# Designing a minibinder for a morphogenetic protein

The target is a morphogenetic protein from the Terrabacteria group.

Target sequence: MSRVLPILFNTDMVRAILDGRKTVTRRVIKHPPHPDMPDSHNYCRMPLWMRIGKNECGFRTLHYMDVVEQSPFKPTRYFESLAPFDKGDILYVRETWAEWTGGYLYKAWQEPLVQPGKSAVMRWHPSIHMPKEAARIWLKVMDVRAEQLQEITNEQILKEGIKKEAVEHYMAQFPETTEQWVHAAHFLPFSDLWNSTIRKSEFDLYSWDSNPWVWAIEFERCEKPEEN

Starting binder: DDEEEFKSLLKDIKSIIRYLRKNGLSRSTESNAFRALKWMLNRLEKYADPNDPDQIKKLKEVIKEYEAMLKIFEEEEKN

The two are predicted to dock like this:
């Protein structure tokens, strides 16, 4: 039986999903603070090995082993990090929203209700508070992978919702069309987007430059599942 | 193979460095070039054979060049 779970997207990413541009999202793989390294929490930078598997309850889990101490005789430590989603899960999108007589409004909607220059703006509510009943976008998880952020391909950057026009603007800055320049034209706008979503206090851990491990979650739009 | 990837990346990095030195680029374009170089240098280091002194010498030289240019760029941003 498929799980039904919430997923949060900001307004721009909701627009990208509705436009059909965005079919993958990346979420940081977070770890609890290690007792021996409380201020440096990204043990996943250089694991000895890693694989995706399932825990004892059948949930998708990243399993990996890393060196805890710099001793040739010290054993490695086994770690698990639970994936937020698995193939076959049904996700309902929580987005910036508002109450309206007879229903709901979504900030990803385009038209203001009033004349330009006047605020008819109701108080927009954050996505975290959106009730399930207000959800209008449903997604089916097609694949889940664990990757380092900077290994993202040009194709995957476009599937994250980056517009081809943005890539073209970056391409125009460089006269040569080597593979490295083409890739940079893709990842530069993506890295800006990524960094804009990272909390200031976590920037050293999860910024683009830190190259964190991420869950890459492939999805497609689907019909709202039958609940009865 | 790793040796071929090292040679290819180094060639591309040097091309970007030459472009950055030769042209009167906008601040935005310079910033984007430095960000691309940072990514490329990280990958160059990944492909470098620690037991090949020629590759290590080339890696250190290009990193020093990058850092020198970046320092000048960052000082100009503050002034």
């Amino acid at each position: 039986m498929s799980r039904v779970l919430p997923i949060l997207f900001n307004t721009d990413m909701v627009r990208a999903i509705l436009d059909g541009r965005k079919t993958v999202t990346r979420r940081v793989i977070k770890h609890p603070p290690h007792p021996d390294m409380p201020d440096s929490h990204n043990y996943c930078r250089m694991p000895l090995w890693m694989r995706i598997g399932k825990n004892e309850c059948g949930f998708r889990t990243l399993h990996y082993m890393d060196v805890v101490e710099q001793s040739p005789f010290k054993p490695t430590r086994y770690f698990e990090s639970l994936a937020p989603f698995d193939k076959g899960d049904i996700l309902y999108v929580r987005e910036t929203w508002a109450e309206w007589t007879g229903g709901y409004l979504y900030k990803a909607w385009q038209e203001p209700l009033v004349q330009p220059g006047k605020s008819a703006v109701m108080r927009w509510h954050p996505s975290i508070h959106m009730p399930k009943e207000a959800a209008r976008i449903w997604l089916k998880v097609m694949d889940v992978r664990a990757e380092q952020l900077q290994e993202i391909t040009n194709e995957q950057i476009l599937k994250e919702g980056i517009k081809k026009e943005a890539v073209e603007h970056y391409m125009a800055q460089f006269p040569e069309t080597t593979e490295q320049w083409v890739h940079a034209a893709h990842f530069l706008p993506f890295s800006d987007l990524w960094n804009s979503t990272i909390r200031k206090s976590e920037f050293d851990l999860y910024s683009w430059d830190s190259n964190p491990w991420v869950w890459a979650i492939e999805f497609e739009r689907c019909e709202k599942p039958e609940e009865n | 193979d790793d040796e071929e990837e090292f040679k290819s990346l180094l060639k591309d990095i040097k091309s970007i460095i030459r472009y950055l030195r030769k042209n009167g680029l906008s601040r935005s374009t310079e910033s984007n070039a430095f960000r691309a170089l940072k990514w490329m240098l990280n990958r160059l280091e990944k492909y470098a054979d620690p037991n090949d002194p020629d590759q290590i010498k080339k890696l250190k030289e290009v990193i020093k060049e990058y850092e020198a240019m970046l320092k000048i760029f960052e000082e100009e941003e503050k002034n």

All structures and binding outcomes here are computed predictions, and none has been measured.

## The binder's helices 1 and 2

Trial 1. Could p.Tyr19Arg/p.Trp39Phe cost the starting binder, our initial working design, some of its grip?

Prediction: No, the grip stays about the same. Binder Arg19 keeps tyrosine's contact with target Phe174 but loses Pro175 and a hydrogen bond to the Gln173 backbone. Binder Phe39 still lies against target Gln150, His183 and Phe187, trading Gln180 for Trp208, so a smaller aromatic ring seems adequate. Neither change is kept.

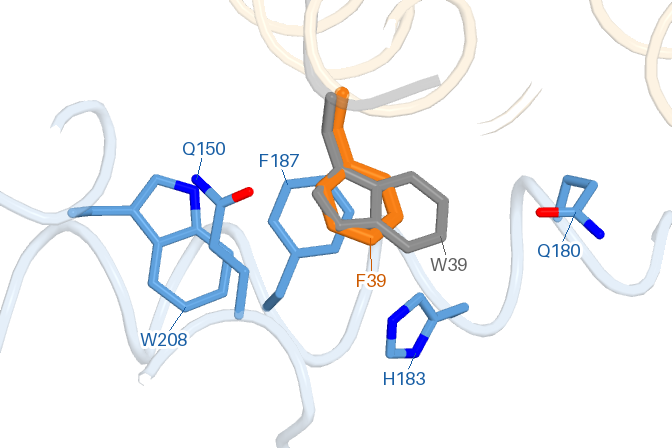
p.Trp39Phe near target His183, Phe187 and Trp208, with the old side chain gray, the new one orange and target residues blue. These views use one predicted model apiece and draw its polar contacts as dashes; the text counts only contacts that most of the models share.

Trial 2. Up, down, or flat: binding after p.Leu9Tyr/p.Asn32Phe?

Prediction: Down. Binder Tyr9 adds a hydrogen bond to target Gln180. Binder Phe32 reaches more nonpolar surface but cannot make asparagine's hydrogen bond to target Gln173, and binder Lys38 loses its salt bridge to target Asp209. The polar losses may outweigh the added packing.

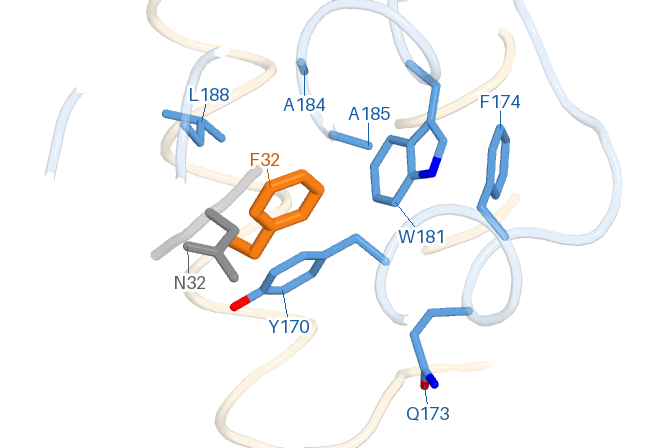
p.Asn32Phe with target Tyr170, Gln173 and Trp181.

Trial 3. Is p.Tyr19Leu/p.Arg35His affinity-enhancing, affinity-reducing, or neutral?

Prediction: Strongly affinity-reducing. Binder Leu19 gives up the bond to target Gln173 and rests on Pro175 and Trp181. Binder His35, shorter than arginine and mostly uncharged, still touches target Leu188 but loses two hydrogen bonds and the salt bridge to Asp192, a likely cost.

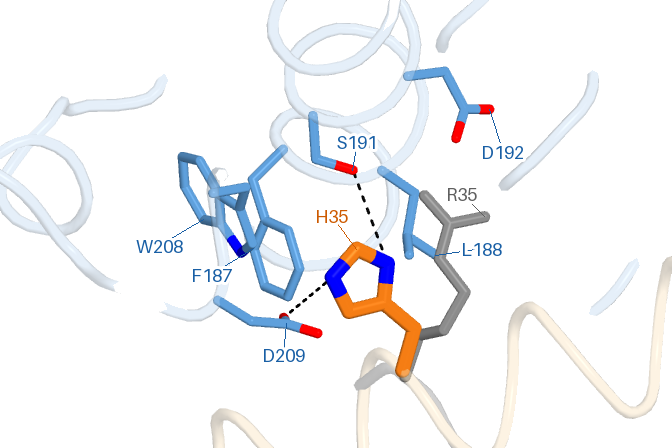
p.Arg35His with target Leu188, Ser191 and Asp192.

## Around the target's Phe174–Glu176 loop

Trial 4. Any binding penalty from p.Ile16Gly/p.Tyr19Arg?

Prediction: None; it's a bonus. Binder Ile16 only grazed target Trp181, whereas Gly16 hydrogen-bonds through its backbone to target Glu176. Binder Arg19 lies along target Pro175 and Glu176, and binder Leu37 and Met40 now reach Trp181. Removing bulk may let the helices settle closer, though neither change was tested alone. Both enter the working design.

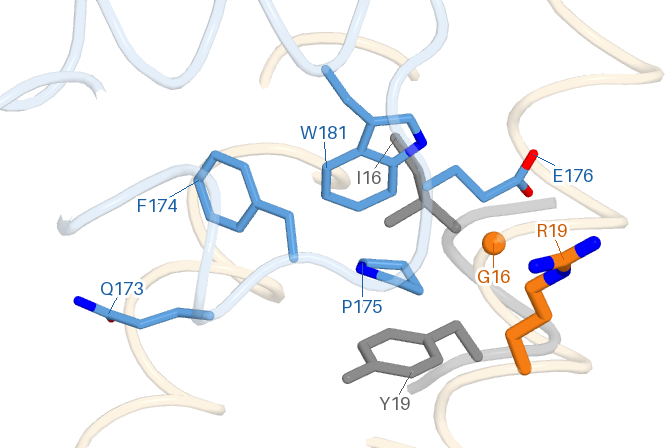
p.Ile16Gly/p.Tyr19Arg with target Pro175, Glu176 and Trp181.

Trial 5. In short, what is the expected effect of p.Arg35Glu/p.Met40Leu?

Prediction: Much weaker binding. Binder Leu40 keeps methionine's contacts with target Gln180 and Trp181 and adds Ala184. Binder Glu35, however, puts a negative charge where arginine paired with target Asp192. Together with trial 3, this suggests that the salt bridge matters.

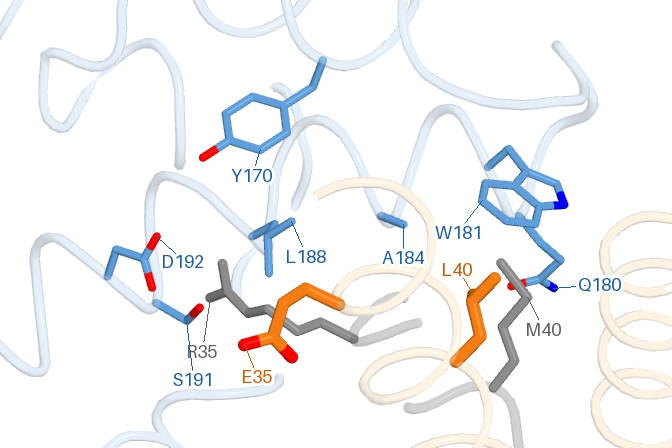
p.Arg35Glu/p.Met40Leu with target Trp181, Ala184 and Asp192.

Trial 6. Could p.Leu20Arg/p.Ala33Lys loosen the binder's grip?

Prediction: Yes, greatly. Binder Arg20 loses leucine's hold on target Pro175, and binder Lys33 meets Pro175 and Trp181 where alanine met Phe174. The binder shifts, losing hydrogen bonds to target Glu176. Long, charged side chains probably suit this nonpolar patch poorly.

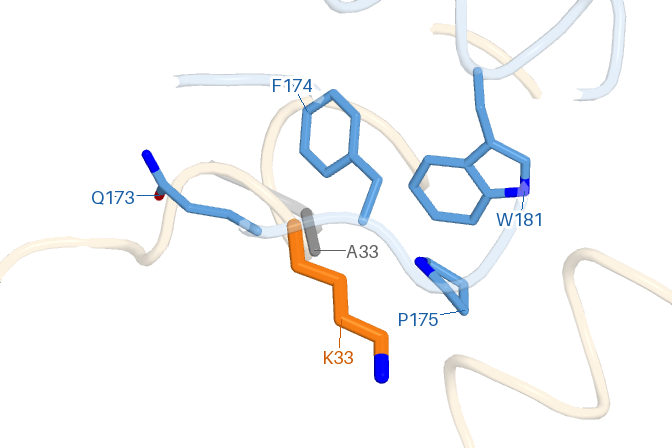
p.Ala33Lys with target Phe174, Pro175 and Trp181.

Trial 7. Does p.Ser15Arg/p.Thr29Asn send binding up, down, or leave it flat?

Prediction: Roughly flat. Binder Arg15 replaces serine's hydrogen bond to target Glu176 with a salt bridge, while binder Asn29 touches target Gln173 as threonine did. Water may compete for this charge pair, leaving little gain. The working design is unchanged.

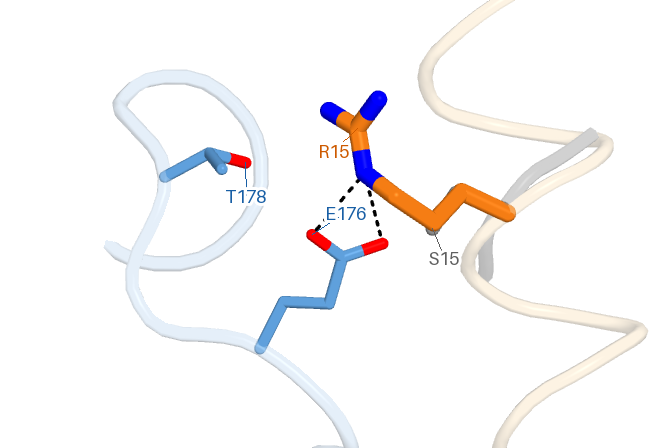
p.Ser15Arg with target Glu176 and Thr178.

## Along helix 2, from target Tyr170 to Gln180

Trial 8. How would you classify p.Asn32Met/p.Met40Tyr: affinity-enhancing, affinity-reducing, or neutral?

Prediction: Sharply affinity-reducing. No reliable binding arrangement emerges, so the new contacts are unknown. Methionine at binder position 32 lacks the amide that bonded to target Gln173, and Tyr40 brings a hydroxyl where methionine lay against target Trp181. Either could be responsible.

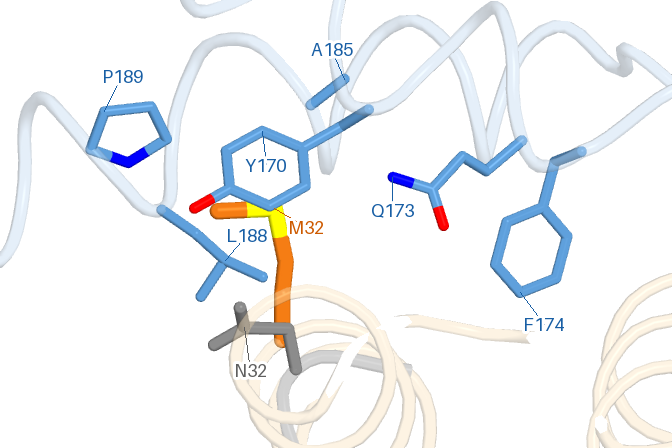
p.Asn32Met with target Tyr170 and Gln173.

Trial 9. Does p.Met40Phe/p.Arg43Gln carry a binding penalty?

Prediction: No clear penalty, and no bonus either. Binder Phe40 keeps methionine's contacts and adds target Ala184, while binder Gln43 loses arginine's hydrogen bond to target Gln180. The effects may cancel, or both may be small. Neither change is adopted here.

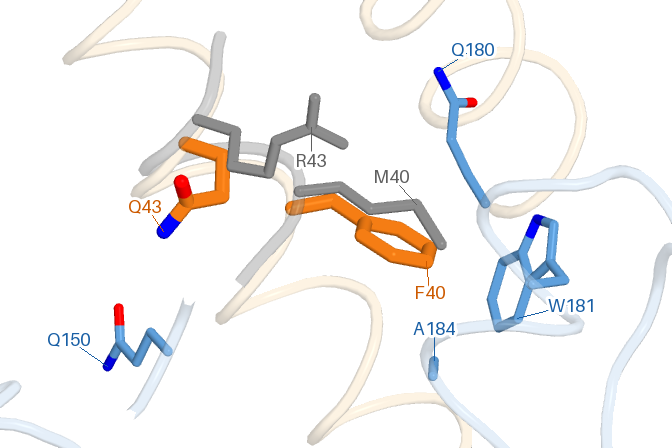
p.Met40Phe/p.Arg43Gln with target Gln180, Trp181 and Ala184.

Trial 10. What effect should we expect from p.Leu9Ala/p.Arg43Leu?

Prediction: Essentially none. Binder Ala9 no longer reaches target Gln180, and binder Leu43 only brushes it, without arginine's hydrogen bond. Binder Trp39 picks up target Gln180 and Ala184. The lost contacts seem dispensable, but the working design stays as it is.

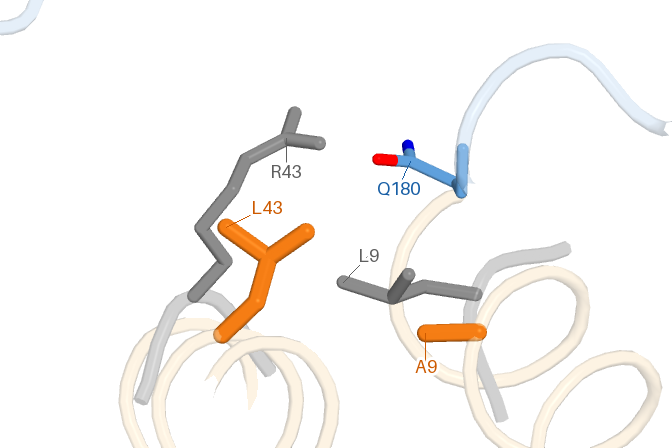
p.Leu9Ala/p.Arg43Leu with target Gln180.

Trial 11. Might p.Gly16Phe/p.Trp39Met cost the binder some grip?

Prediction: Yes, a great deal, and the binder cannot be placed with confidence. Binder Phe16 adds bulk where glycine approached target Glu176, and binder Met39 removes the ring that lay against target His183 and Phe187. Crowding and lost aromatic packing are both plausible causes.

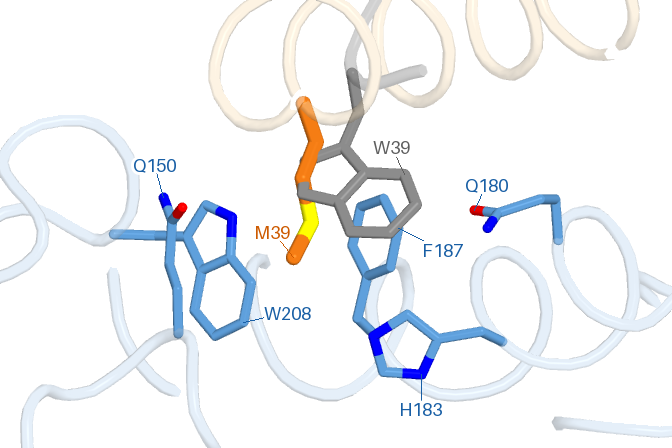
p.Trp39Met with target His183 and Phe187.

Trial 12. Binding after p.Asn32Gln/p.Met40His: up, down, or flat?

Prediction: Far down, with no dependable model of the complex. Binder Gln32 keeps an amide, but its extra length may misplace it relative to target Gln173. Binder His40 offers a polar ring where nonpolar methionine met target Trp181.

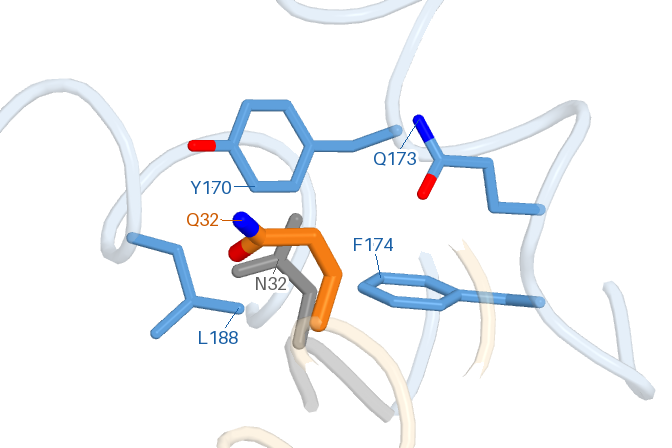
p.Asn32Gln with target Tyr170 and Gln173.

Trial 13. Does p.Ala33Gly/p.Arg43His enhance affinity, reduce it, or leave it alone?

Prediction: It reduces affinity. Without alanine's methyl group, binder Gly33 only skims target Phe174 and Trp181, and binder His43 loses the bond to target Gln180. Losing that bond was tolerated in trials 9 and 10, so suspicion falls on glycine, which may also loosen the helix.

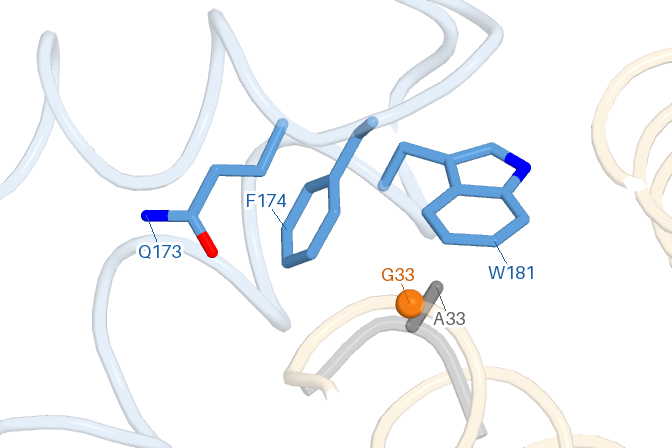
p.Ala33Gly with target Phe174 and Trp181.

## The face toward target Phe174 and Trp181

Trial 14. Is there a binding penalty for p.Asn32Ser/p.Ala36Asn?

Prediction: Yes, a large one. Binder Ser32 preserves the contact with target Tyr170 and the bond to Gln173. Binder Asn36 loses alanine's contact with target Phe174 and sets a polar amide against Trp181 and Ala184. Burying that amide may be costly, although serine cannot be cleared.

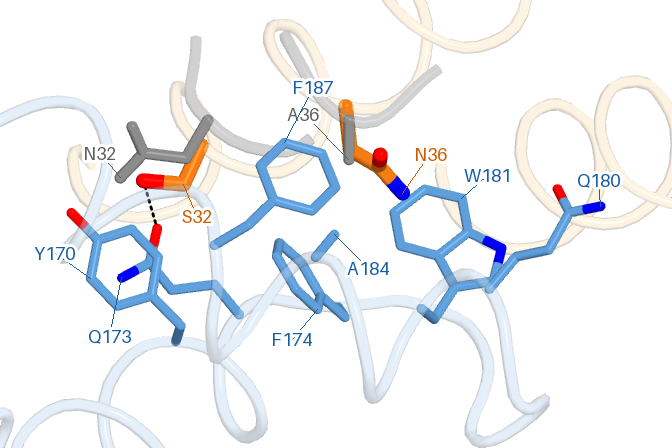
p.Asn32Ser/p.Ala36Asn with target Gln173, Phe174 and Trp181.

Trial 15. Briefly, what should p.Leu20Lys/p.Leu37Trp do to binding?

Prediction: Diminish it greatly, leaving the binder's position uncertain. The binder's two leucines touched target Pro175 and Trp181, respectively. Lysine adds charge at the first contact, and tryptophan may overcrowd the second.

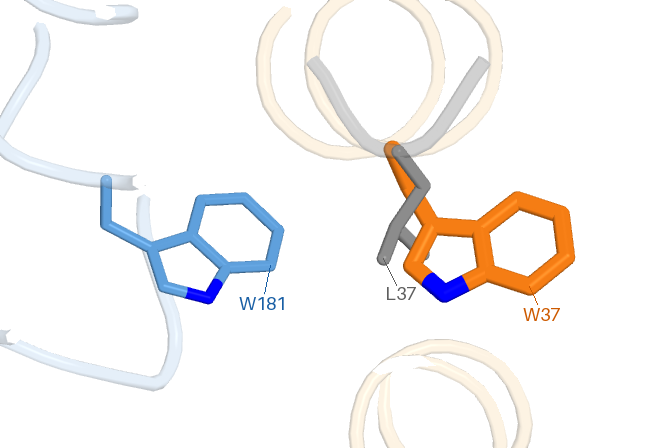
p.Leu37Trp with target Trp181.

Trial 16. Could the grip suffer from p.Leu20Pro/p.Asn32Ser?

Prediction: Yes, severely, and no trustworthy arrangement is found. Proline at binder position 20 replaces the leucine touching target Pro175 and may distort helix 1. Binder Ser32 could still bond to target Gln173 in trial 14, but both variants carrying it fare badly.

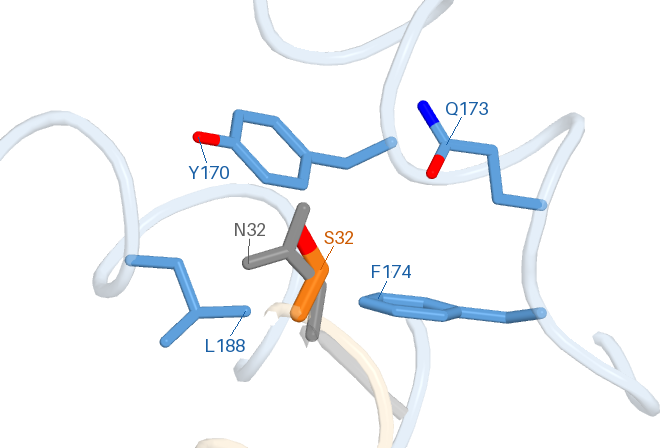
p.Asn32Ser with target Tyr170 and Gln173.

Trial 17. Up, down, or flat with p.Ala33Ile/p.Met40Phe?

Prediction: Up. Binder Ile33 offers target Phe174 a larger nonpolar surface than alanine did, and binder Phe40 adds target Ala184 to its contacts with Gln180 and Trp181. Fuller packing may outweigh the hydrogen bonds that binder Ser15 and Gly16 lose to target Glu176. Phe40 brought no gain alongside Gln43, but no trial isolates either change. Both enter the working design.

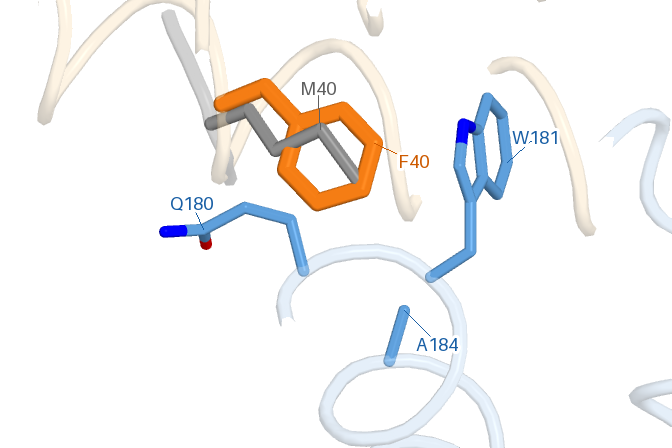
p.Met40Phe with target Gln180, Trp181 and Ala184.

## What this target wants

The best design carries p.Ile16Gly/p.Tyr19Arg/p.Ala33Ile/p.Met40Phe. It is predicted to bind far better than the start, with a confidently modelled interface.

Final binder: DDEEEFKSLLKDIKSGIRRLRKNGLSRSTESNIFRALKWFLNRLEKYADPNDPDQIKKLKEVIKEYEAMLKIFEEEEKN

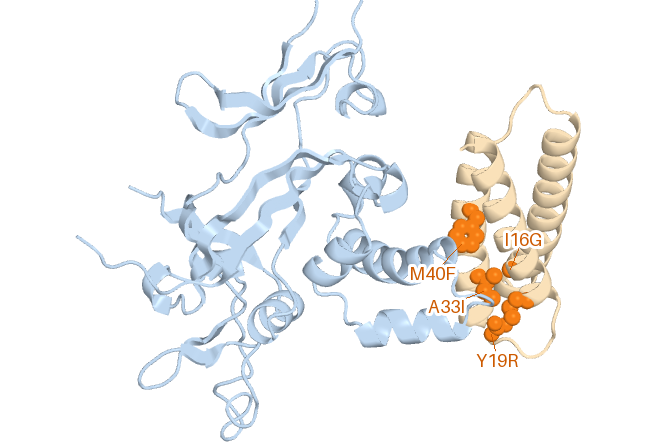
The final complex, with the target pale blue, the binder pale orange and side chains that differ from the start as orange spheres.

Because changes came in pairs, preferences at single positions are inferences. The predictions favor a nonpolar center on binder helix 2: Ile33 against target Phe174, and small Ala36, Leu37 and Phe40 around target Trp181. Binder position 39 appears to want an aromatic ring against target His183 and Phe187.

Beside this center, they favor binder Asn32 bonding to target Gln173 and positively charged Arg35 pairing with target Asp192. On helix 1, they favor tiny Gly16, with Arg19 against target Pro175 and leucine retained at position 20. Binder positions 9, 15, 29 and 43 seem more forgiving.

The predictions argue against charge or glycine at binder position 33, polar groups at 36 or 40, extra bulk at 16 or 37, charge or proline at 20, and replacing Asn32 or Arg35.